# Tuning a nanobody against staphylococcal O-succinylbenzoic acid-CoA ligase

A glutamate on one of the target's strands is the landmark of this site, with the nanobody's CDR2 loop gathered around it. The target is O-succinylbenzoic acid-CoA ligase from Staphylococcus, possibly just one domain of it. All structures and effects here come from a prediction model, and real binding may differ.

Target sequence: MVGENIYPYQIESIAKQYTTIEDALCIGIKDDVWGEVPCLYYVAQEEIQELDLKDYLEQHLAKYKVPKVYRRVQALPYTSTGKLQRNQFKS

Starting nanobody: QVQLVESGGGSVQAGGSLRLSCAASGRTISDYHMAWFRQAPGKERENVAVITRLSGRTYYAESVKGRFTISRDNAKNTVYLQMNSLKPEDTAVYYCAAVRYAQGDYPEPETYDYWGQGTQVTVSS

Computed backbone of the complex, before any changes:
Amino acid sequence: MVGENIYPYQIESIAKQYTTIEDALCIGIKDDVWGEVPCLYYVAQEEIQELDLKDYLEQHLAKYKVPKVYRRVQALPYTSTGKLQRNQFKS
Amino acid sequence: QVQLVESGGGSVQAGGSLRLSCAASGRTISDYHMAWFRQAPGKERENVAVITRLSGRTYYAESVKGRFTISRDNAKNTVYLQMNSLKPEDTAVYYCAAVRYAQGDYPEPETYDYWGQGTQVTVSS
Repeated sequence: MVGENIYPYQIESIAKQYTTIEDALCIGIKDDVWGEVPCLYYVAQEEIQELDLKDYLEQHLAKYKVPKVYRRVQALPYTSTGKLQRNQFKS
Repeated sequence: QVQLVESGGGSVQAGGSLRLSCAASGRTISDYHMAWFRQAPGKERENVAVITRLSGRTYYAESVKGRFTISRDNAKNTVYLQMNSLKPEDTAVYYCAAVRYAQGDYPEPETYDYWGQGTQVTVSS
């Protein structure tokens, strides 16, 4: 997808309100066809069914802003004092 | 929504220990990111420790790392700050804070929606 700002803070804010999501980070990742696509990294104790999370996000976001890729991670790249380092995930 | 009440403050000699408690009511604390902040006279409020909601991951200010431990007891709906090896520079009012959906960095006071009244800790040399 090209042209539109992914709006990562808007996506993250809404994702964080999903009951079982502890934390979330939305970053563009490389895609052979579209250049970059939005990927939602999320922290949760158990995997969330992708369809359920997509349906939830579609209730609050325009469909083209809804992330294409979903990855559950154990932790986001915080410093030891709790500051998020978004650059750790870049490429 | 959630009400927070701190206790356990007091005076102690340098090198001593104290445990602060933050009793929560109205809501279950495991649904909230919880933190301790402190404010010394003439200084801005600063983060001391964080425990994240659900998984309970912890973060600490560099000045307290290795000396302070944040923990929670879901059965008692209470968060603790165990403070060991206390120093005069630890003298401050300590505040408990909470937020359900953190929209900023964990050490930032603006991240938190709910605050206790504070409890005084005084460390004498």

Numbering runs sequentially along each chain, without an antibody scheme. That glutamate is target Glu22, which hydrogen-bonds to binder Thr52 and Ser55. Nearby lie a target helix bearing Ser13 and Lys16 and a loop running from Tyr78 to Leu84. Every mutation is in the binder, and each mutant is built on and compared with the current lead, initially the starting nanobody.

## CDR2 and CDR3 along the target's Tyr78 loop

In the model, p.Tyr59Glu seems to hurt binding badly. Tyr59 in CDR2 lies against target Tyr78, Ser80, Thr81 and Gly82, whereas the mutant cannot be placed reliably on the target. A flexible, charged side chain is probably a poor substitute for a flat ring on this uncharged stretch.

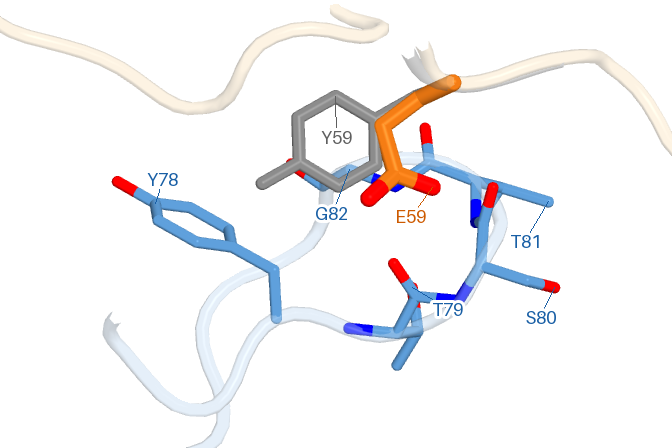
Close-up of p.Tyr59Glu by target Tyr78 to Gly82, with the old side chain gray, the new one orange and target residues blue. Each close-up shows one of several predicted models, with close polar atoms joined by dashes; the description keeps to bonds found in a majority of the models.

With p.Arg57Leu, the binder is expected to hold the target about as strongly as before. Arg57 in CDR2 hydrogen-bonds to the backbone of target Gln74, while leucine only grazes Glu22, Gln74 and Ala75. Binder Leu54 gains a backbone hydrogen bond to Glu22, which may offset the loss. The lead keeps its arginine.

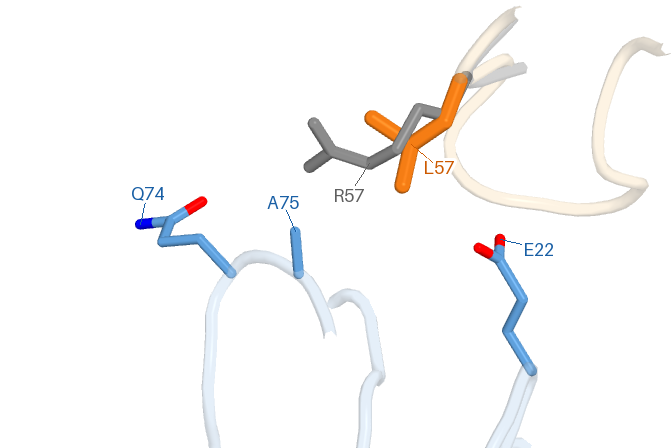
p.Arg57Leu beside target Glu22, Gln74 and Ala75.

Carrying p.Pro107Ala, the nanobody is predicted to be a weaker binder than the current lead. Pro107 in CDR3 rests on target Gly82 and Lys83, but alanine merely brushes Thr81 and Gly82. Binder Tyr106 also loses its packing on Gly82, and Leu54 on target Thr20. A methyl group seems too short to engage Lys83.

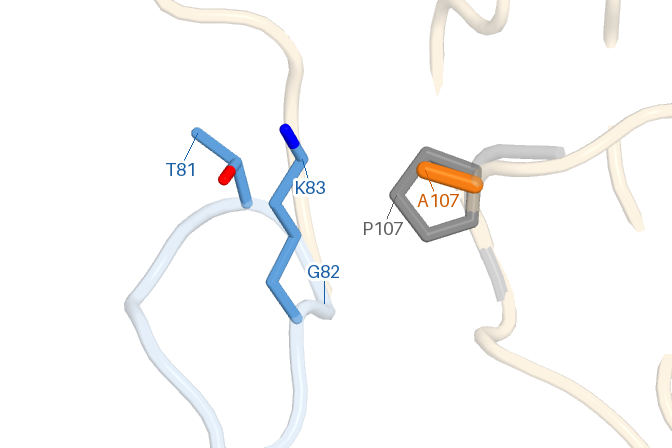
p.Pro107Ala beside target Thr81, Gly82 and Lys83.

For p.Tyr59Phe, the predicted binding outlook is positive, and this mutant becomes the current lead. Phenylalanine covers the same target residues as tyrosine, suggesting that the ring matters and the hydroxyl is dispensable. Binder Arg57 shifts its hydrogen bond from the backbone of Gln74 to that of Leu76 and settles against Tyr78, while Leu54 gains a backbone bond to Glu22. These adjustments may account for the improvement.

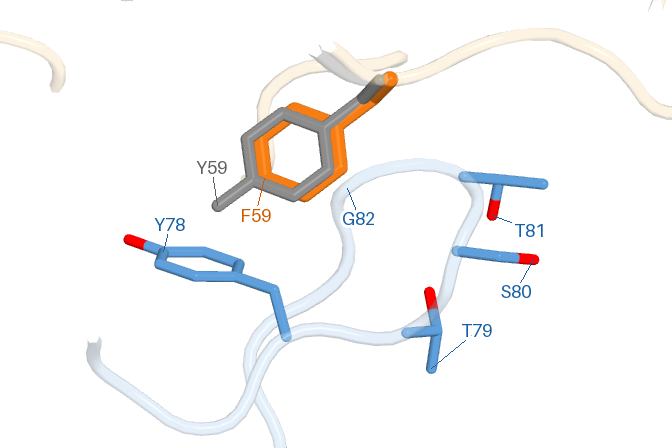
p.Tyr59Phe beside target Tyr78 to Gly82.

## Around target Lys16, Glu22 and Asp23

Taken alone, p.Ala102Trp may well bind about as tightly as the current lead, going by the prediction. Ala102 in CDR3 hydrogen-bonds through its backbone to target Lys16. Tryptophan instead packs against Lys16 and Asp23, but binder Tyr101 loses its packing on Lys16 and Gln103 lets go of target Ser13. This looks like an even trade, and alanine stays.

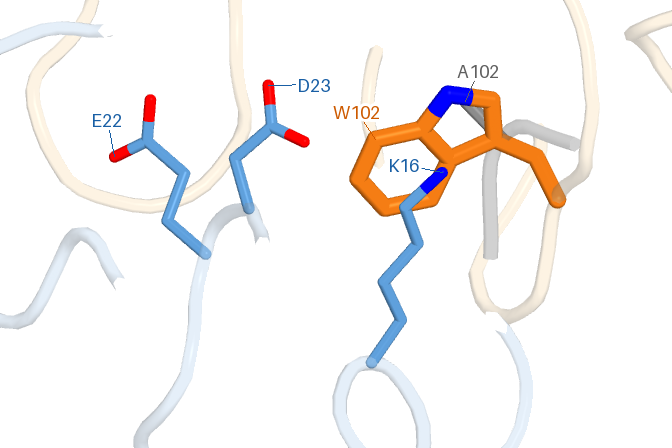
p.Ala102Trp beside target Lys16, Glu22 and Asp23.

Under p.Ser55Asn, predicted binding is far worse. Ser55 in CDR2 hydrogen-bonds to target Glu22 through both backbone and side chain, and the mutant has no dependable binding mode. Asparagine can donate hydrogen bonds too, but its longer amide presumably misses the geometry that a short hydroxyl provides.

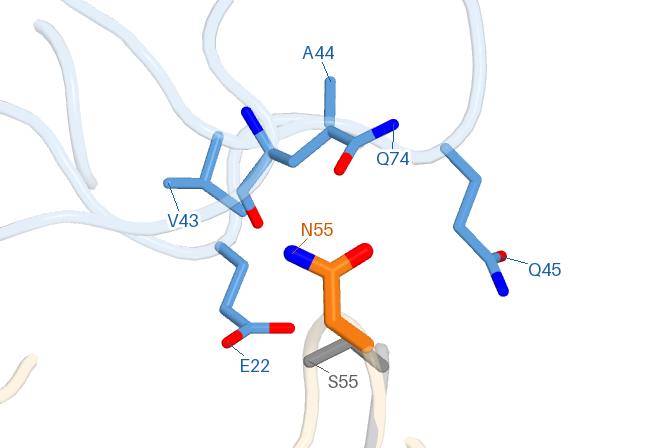
p.Ser55Asn beside target Glu22, Val43 and Gln45.

The CDR2 combination p.Ser55Leu + p.Arg57His + p.Phe59Leu seems very damaging to modelled binding. It removes the hydroxyl on target Glu22, the arginine reaching Leu76 and the ring on the Tyr78 loop, and no credible complex emerges. Any of these changes could be responsible.

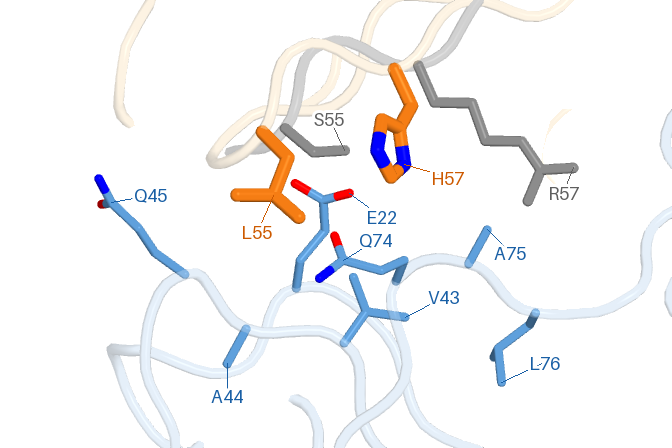
p.Ser55Leu and p.Arg57His beside target Glu22, Gln74, Ala75 and Leu76.

If the binder receives p.Tyr106Met, it is expected to bind much less strongly. Tyr106 in CDR3 hydrogen-bonds to target Asp23, packs on Tyr78 and Gly82, and pairs backbone to backbone with Gly82. With methionine, the model finds no convincing placement. Hydrophobic bulk without the ring and hydroxyl is apparently not enough.

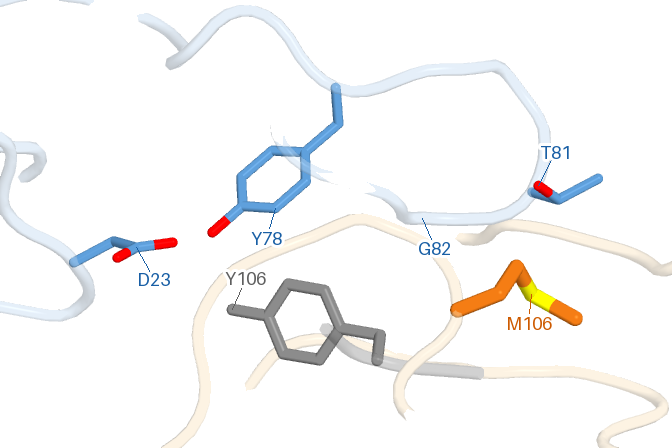
p.Tyr106Met beside target Asp23, Tyr78 and Gly82.

Carrying p.Arg53Leu, the nanobody is predicted to be a far weaker binder than the current lead. Arg53 in CDR2 hydrogen-bonds to the backbone of target Ile21, and the mutant's position on the target becomes uncertain. Exposed backbone carbonyls suit a long hydrogen-bond donor, a role leucine's side chain cannot fill.

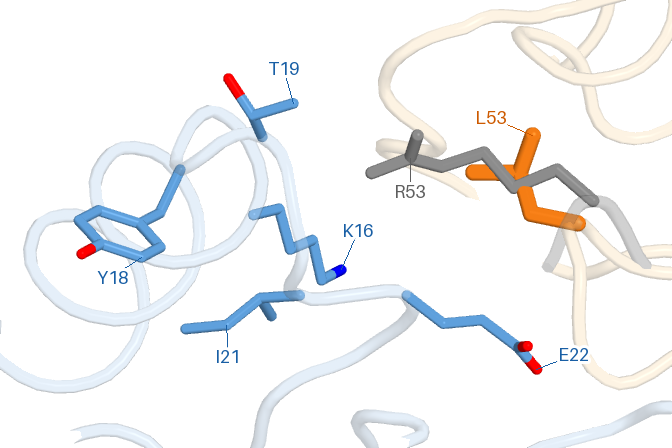
p.Arg53Leu beside target Thr19, Ile21 and Glu22.

The computed binding outlook for p.Tyr106Asp is strongly negative. The ring on target Tyr78 and Gly82 is gone, and again no reliable complex forms. Aspartate also brings negative charge toward target Asp23, which may add repulsion, though the methionine mutant suggests that losing tyrosine is costly in itself.

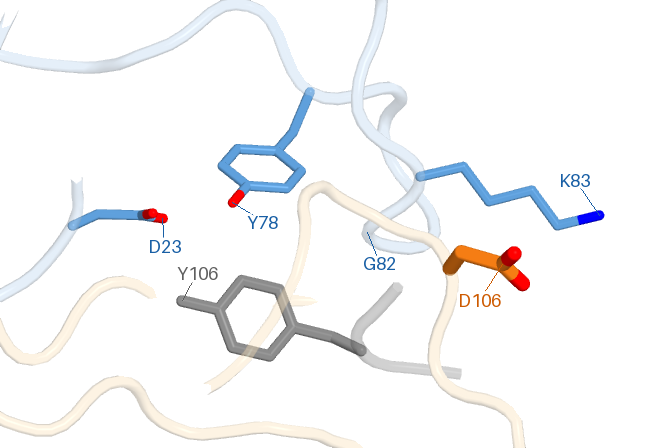
p.Tyr106Asp beside target Asp23, Tyr78, Gly82 and Lys83.

## CDR3 at target Lys83

On its own, p.Pro107Asp is predicted to bind more tightly than the current lead, and it takes over that role. Aspartate gives up proline's packing on target Gly82 but keeps the contact with Lys83 and adds a salt bridge to it. Binder Glu108 now pairs with Lys83 too, and His33 in CDR1 meets target Glu22. Read alongside the alanine mutant, this suggests that engaging the lysine matters more than proline's rigidity.

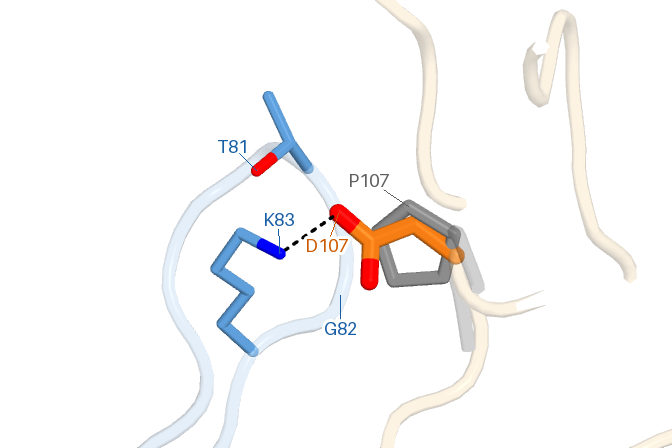
p.Pro107Asp beside target Thr81, Gly82 and Lys83.

Under p.Asp105Ser, modelled binding is worse. Like Asp105, serine packs on target Lys83 and hydrogen-bonds to the backbone of Leu84, so the local contacts do not explain the drop. The losses are distant: binder His33 leaves Glu22, Arg53 loses a bond to the Thr19 backbone, and Arg57 comes off Tyr78. Removing negative charge near Lys83 may contribute.

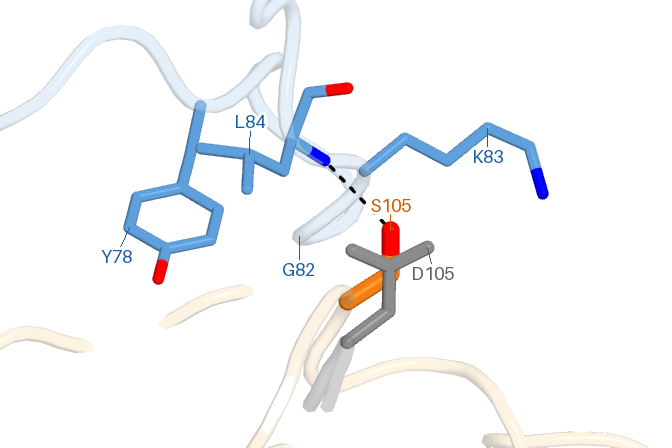
p.Asp105Ser beside target Gly82, Lys83 and Leu84.

## Across the CDR loops

Together, p.His33Phe + p.Leu54Phe + p.Tyr101Thr seem to help binding in the model, and all are carried into the new lead. Phe33 packs on target Glu22 as histidine does. In CDR2, Phe54 keeps leucine's contacts with Glu22 and Gln45 and extends over Thr20 and Ile21. In CDR3, Thr101 retains target Lys16 but gives up Gln17. Binder Phe59 also reaches Thr79, while Arg57 stops packing on Tyr78. The wider coverage at position 54 is a plausible cause, but no mutant isolates it.

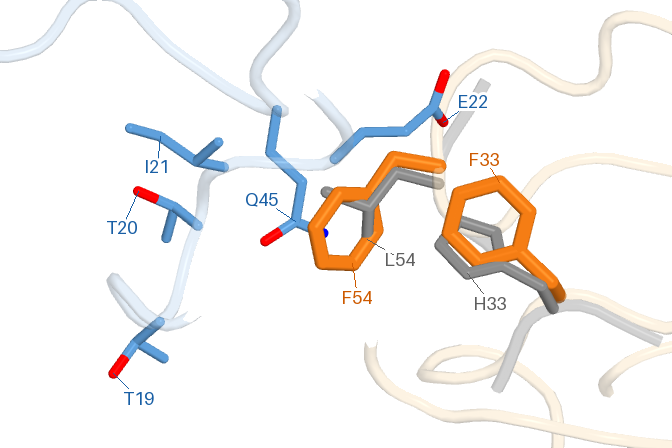
p.Leu54Phe and p.His33Phe beside target Thr20, Ile21, Glu22 and Gln45.

With p.Arg53Asp + p.Phe59Pro + p.Tyr106Leu, the binder is expected to hold the target far less strongly. The donor to the target's Thr19 and Ile21 backbone disappears, as do both rings on the Tyr78 loop, and the model cannot settle on a complex. Each position has already proved sensitive alone, so the blame cannot be divided.

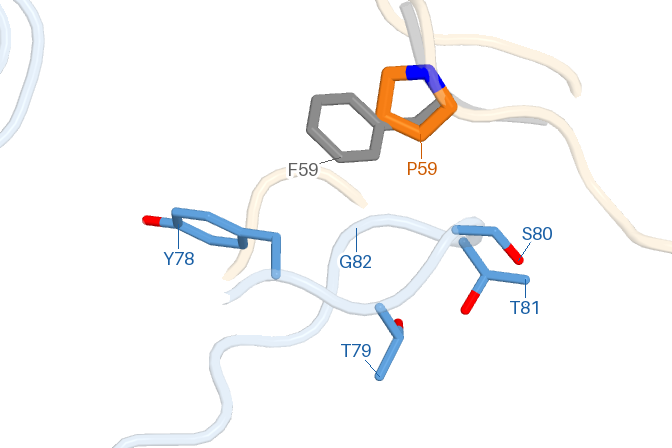
p.Phe59Pro beside target Tyr78 to Gly82.

Carrying p.Arg57Gln + p.Phe59Trp + p.Tyr106Arg, the nanobody is predicted to be a much weaker binder than the current lead. Gln57 loses the bond to target Leu76 and makes only glancing contact. Trp59 stays on the loop and hydrogen-bonds to the Thr79 backbone, but no longer packs on Ser80. Arg106 forms a salt bridge with Asp23 and a hydrogen bond to Tyr78, yet loses tyrosine's hold on Gly82 and sits near the like-charged target Lys16. Binder Thr52 and Ala102 also lose their hydrogen bonds to Glu22 and Lys16, respectively. The new polar contacts apparently cannot make up for all this.

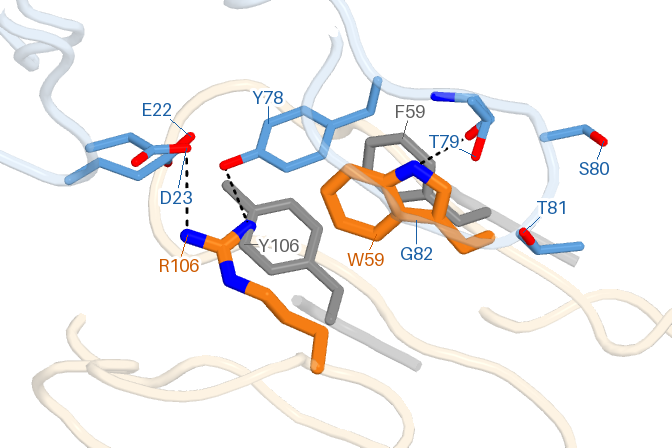
p.Phe59Trp and p.Tyr106Arg beside target Asp23 and Tyr78 to Gly82.

For p.Phe54Thr + p.Arg57Gly + p.Tyr106Glu, the predicted binding outlook is very poor. The mutant lacks the ring over target Thr20 and Ile21 and the side chain reaching Leu76, and it has an acid in place of Asp23's partner. No trustworthy placement results. Losing Tyr106 might suffice, though the other mutations could contribute.

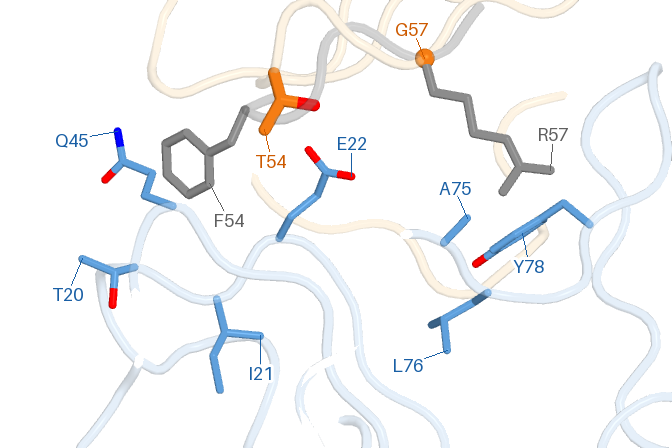
p.Phe54Thr and p.Arg57Gly beside target Thr20, Glu22, Leu76 and Tyr78.

Taken as a set, p.Phe54Thr + p.Asp105Glu + p.Tyr106Arg is expected to bind far less tightly than the current lead. The rings over target Thr20 and Tyr78 at positions 54 and 106 go, the acid beside Lys83 lengthens, and the binding mode is unresolved. With so much changed, this says little about glutamate at position 105.

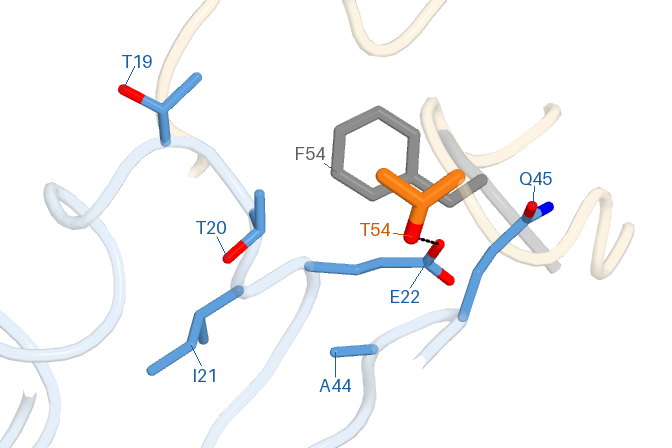
p.Phe54Thr beside target Thr20, Ile21, Glu22 and Gln45.

Under p.Asp105Thr, computed binding is worse. Aspartate engages target Lys83 and Leu84, whereas threonine makes no lasting contact. Binder Tyr106 loses its hold on Gly82 and Glu108 its salt bridge to Lys83, although Arg57 gains a bond to the Tyr78 backbone. As with serine, a neutral hydroxyl seems an inadequate replacement for the carboxylate.

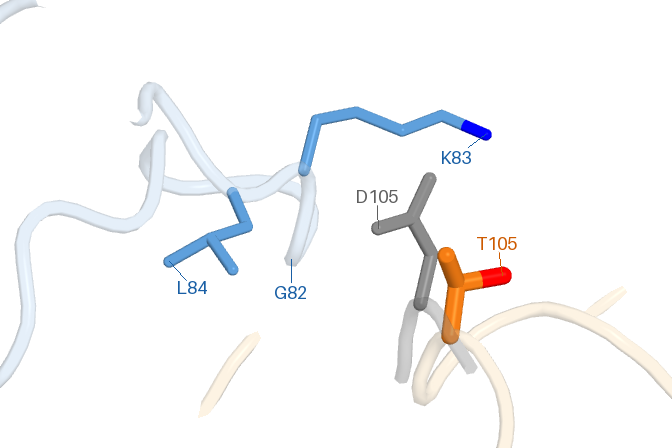
p.Asp105Thr beside target Gly82, Lys83 and Leu84.

In the model, p.Ser55Thr seems not to matter for binding, so serine stays. Threonine preserves serine's hydrogen bonds to target Glu22 and adds some packing against it. Elsewhere, binder Glu62 gains a bond to Ser80, while Arg53 loses its bond to the Ile21 backbone. Unlike asparagine, threonine keeps a hydroxyl close to the main chain, which probably explains the tolerance.

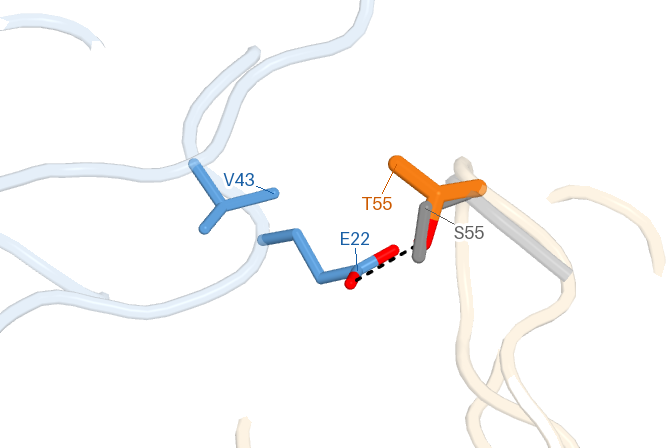
p.Ser55Thr beside target Glu22 and Val43.

## The whole interface

The best design carries p.His33Phe + p.Leu54Phe + p.Tyr59Phe + p.Tyr101Thr + p.Pro107Asp. It is predicted to bind far better than the starting nanobody, with a confidently modelled interface.

Final nanobody: QVQLVESGGGSVQAGGSLRLSCAASGRTISDYFMAWFRQAPGKERENVAVITRFSGRTFYAESVKGRFTISRDNAKNTVYLQMNSLKPEDTAVYYCAAVRTAQGDYDEPETYDYWGQGTQVTVSS

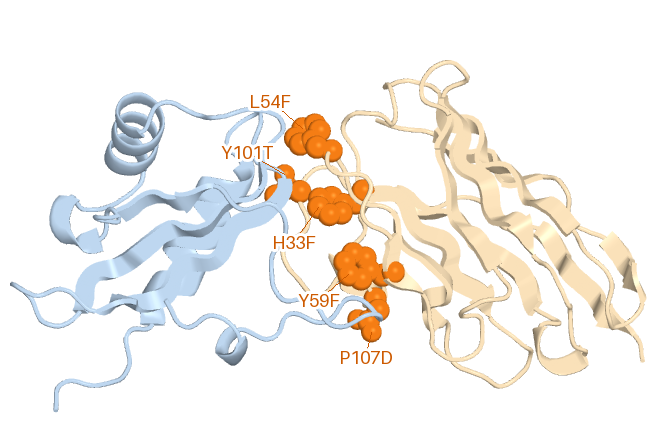
The final complex, with the target pale blue, the binder pale orange and side chains that differ from the start as orange spheres.

At target Glu22, the predictions favor a small hydroxyl at binder position 55, either serine or threonine, alongside Thr52, with Arg53 donating to the neighboring target backbone. Phe33, Phe54 and Thr101 are favored as a group. Along the target's Tyr78 loop, the preference is for phenylalanine at 59 and tyrosine at 106, whose hydroxyl reaches Asp23. Target Lys83 is best served by acids: Asp105, Asp107 and Glu108. Positions 57 and 102 each tolerate the hydrophobic replacement tried alone, without gain.

The predictions argue against glutamate at 59, asparagine at 55, leucine at 53, alanine at 107 and small neutral residues at 105. Above all, they favor keeping Tyr106, since every mutant lacking it fares far worse.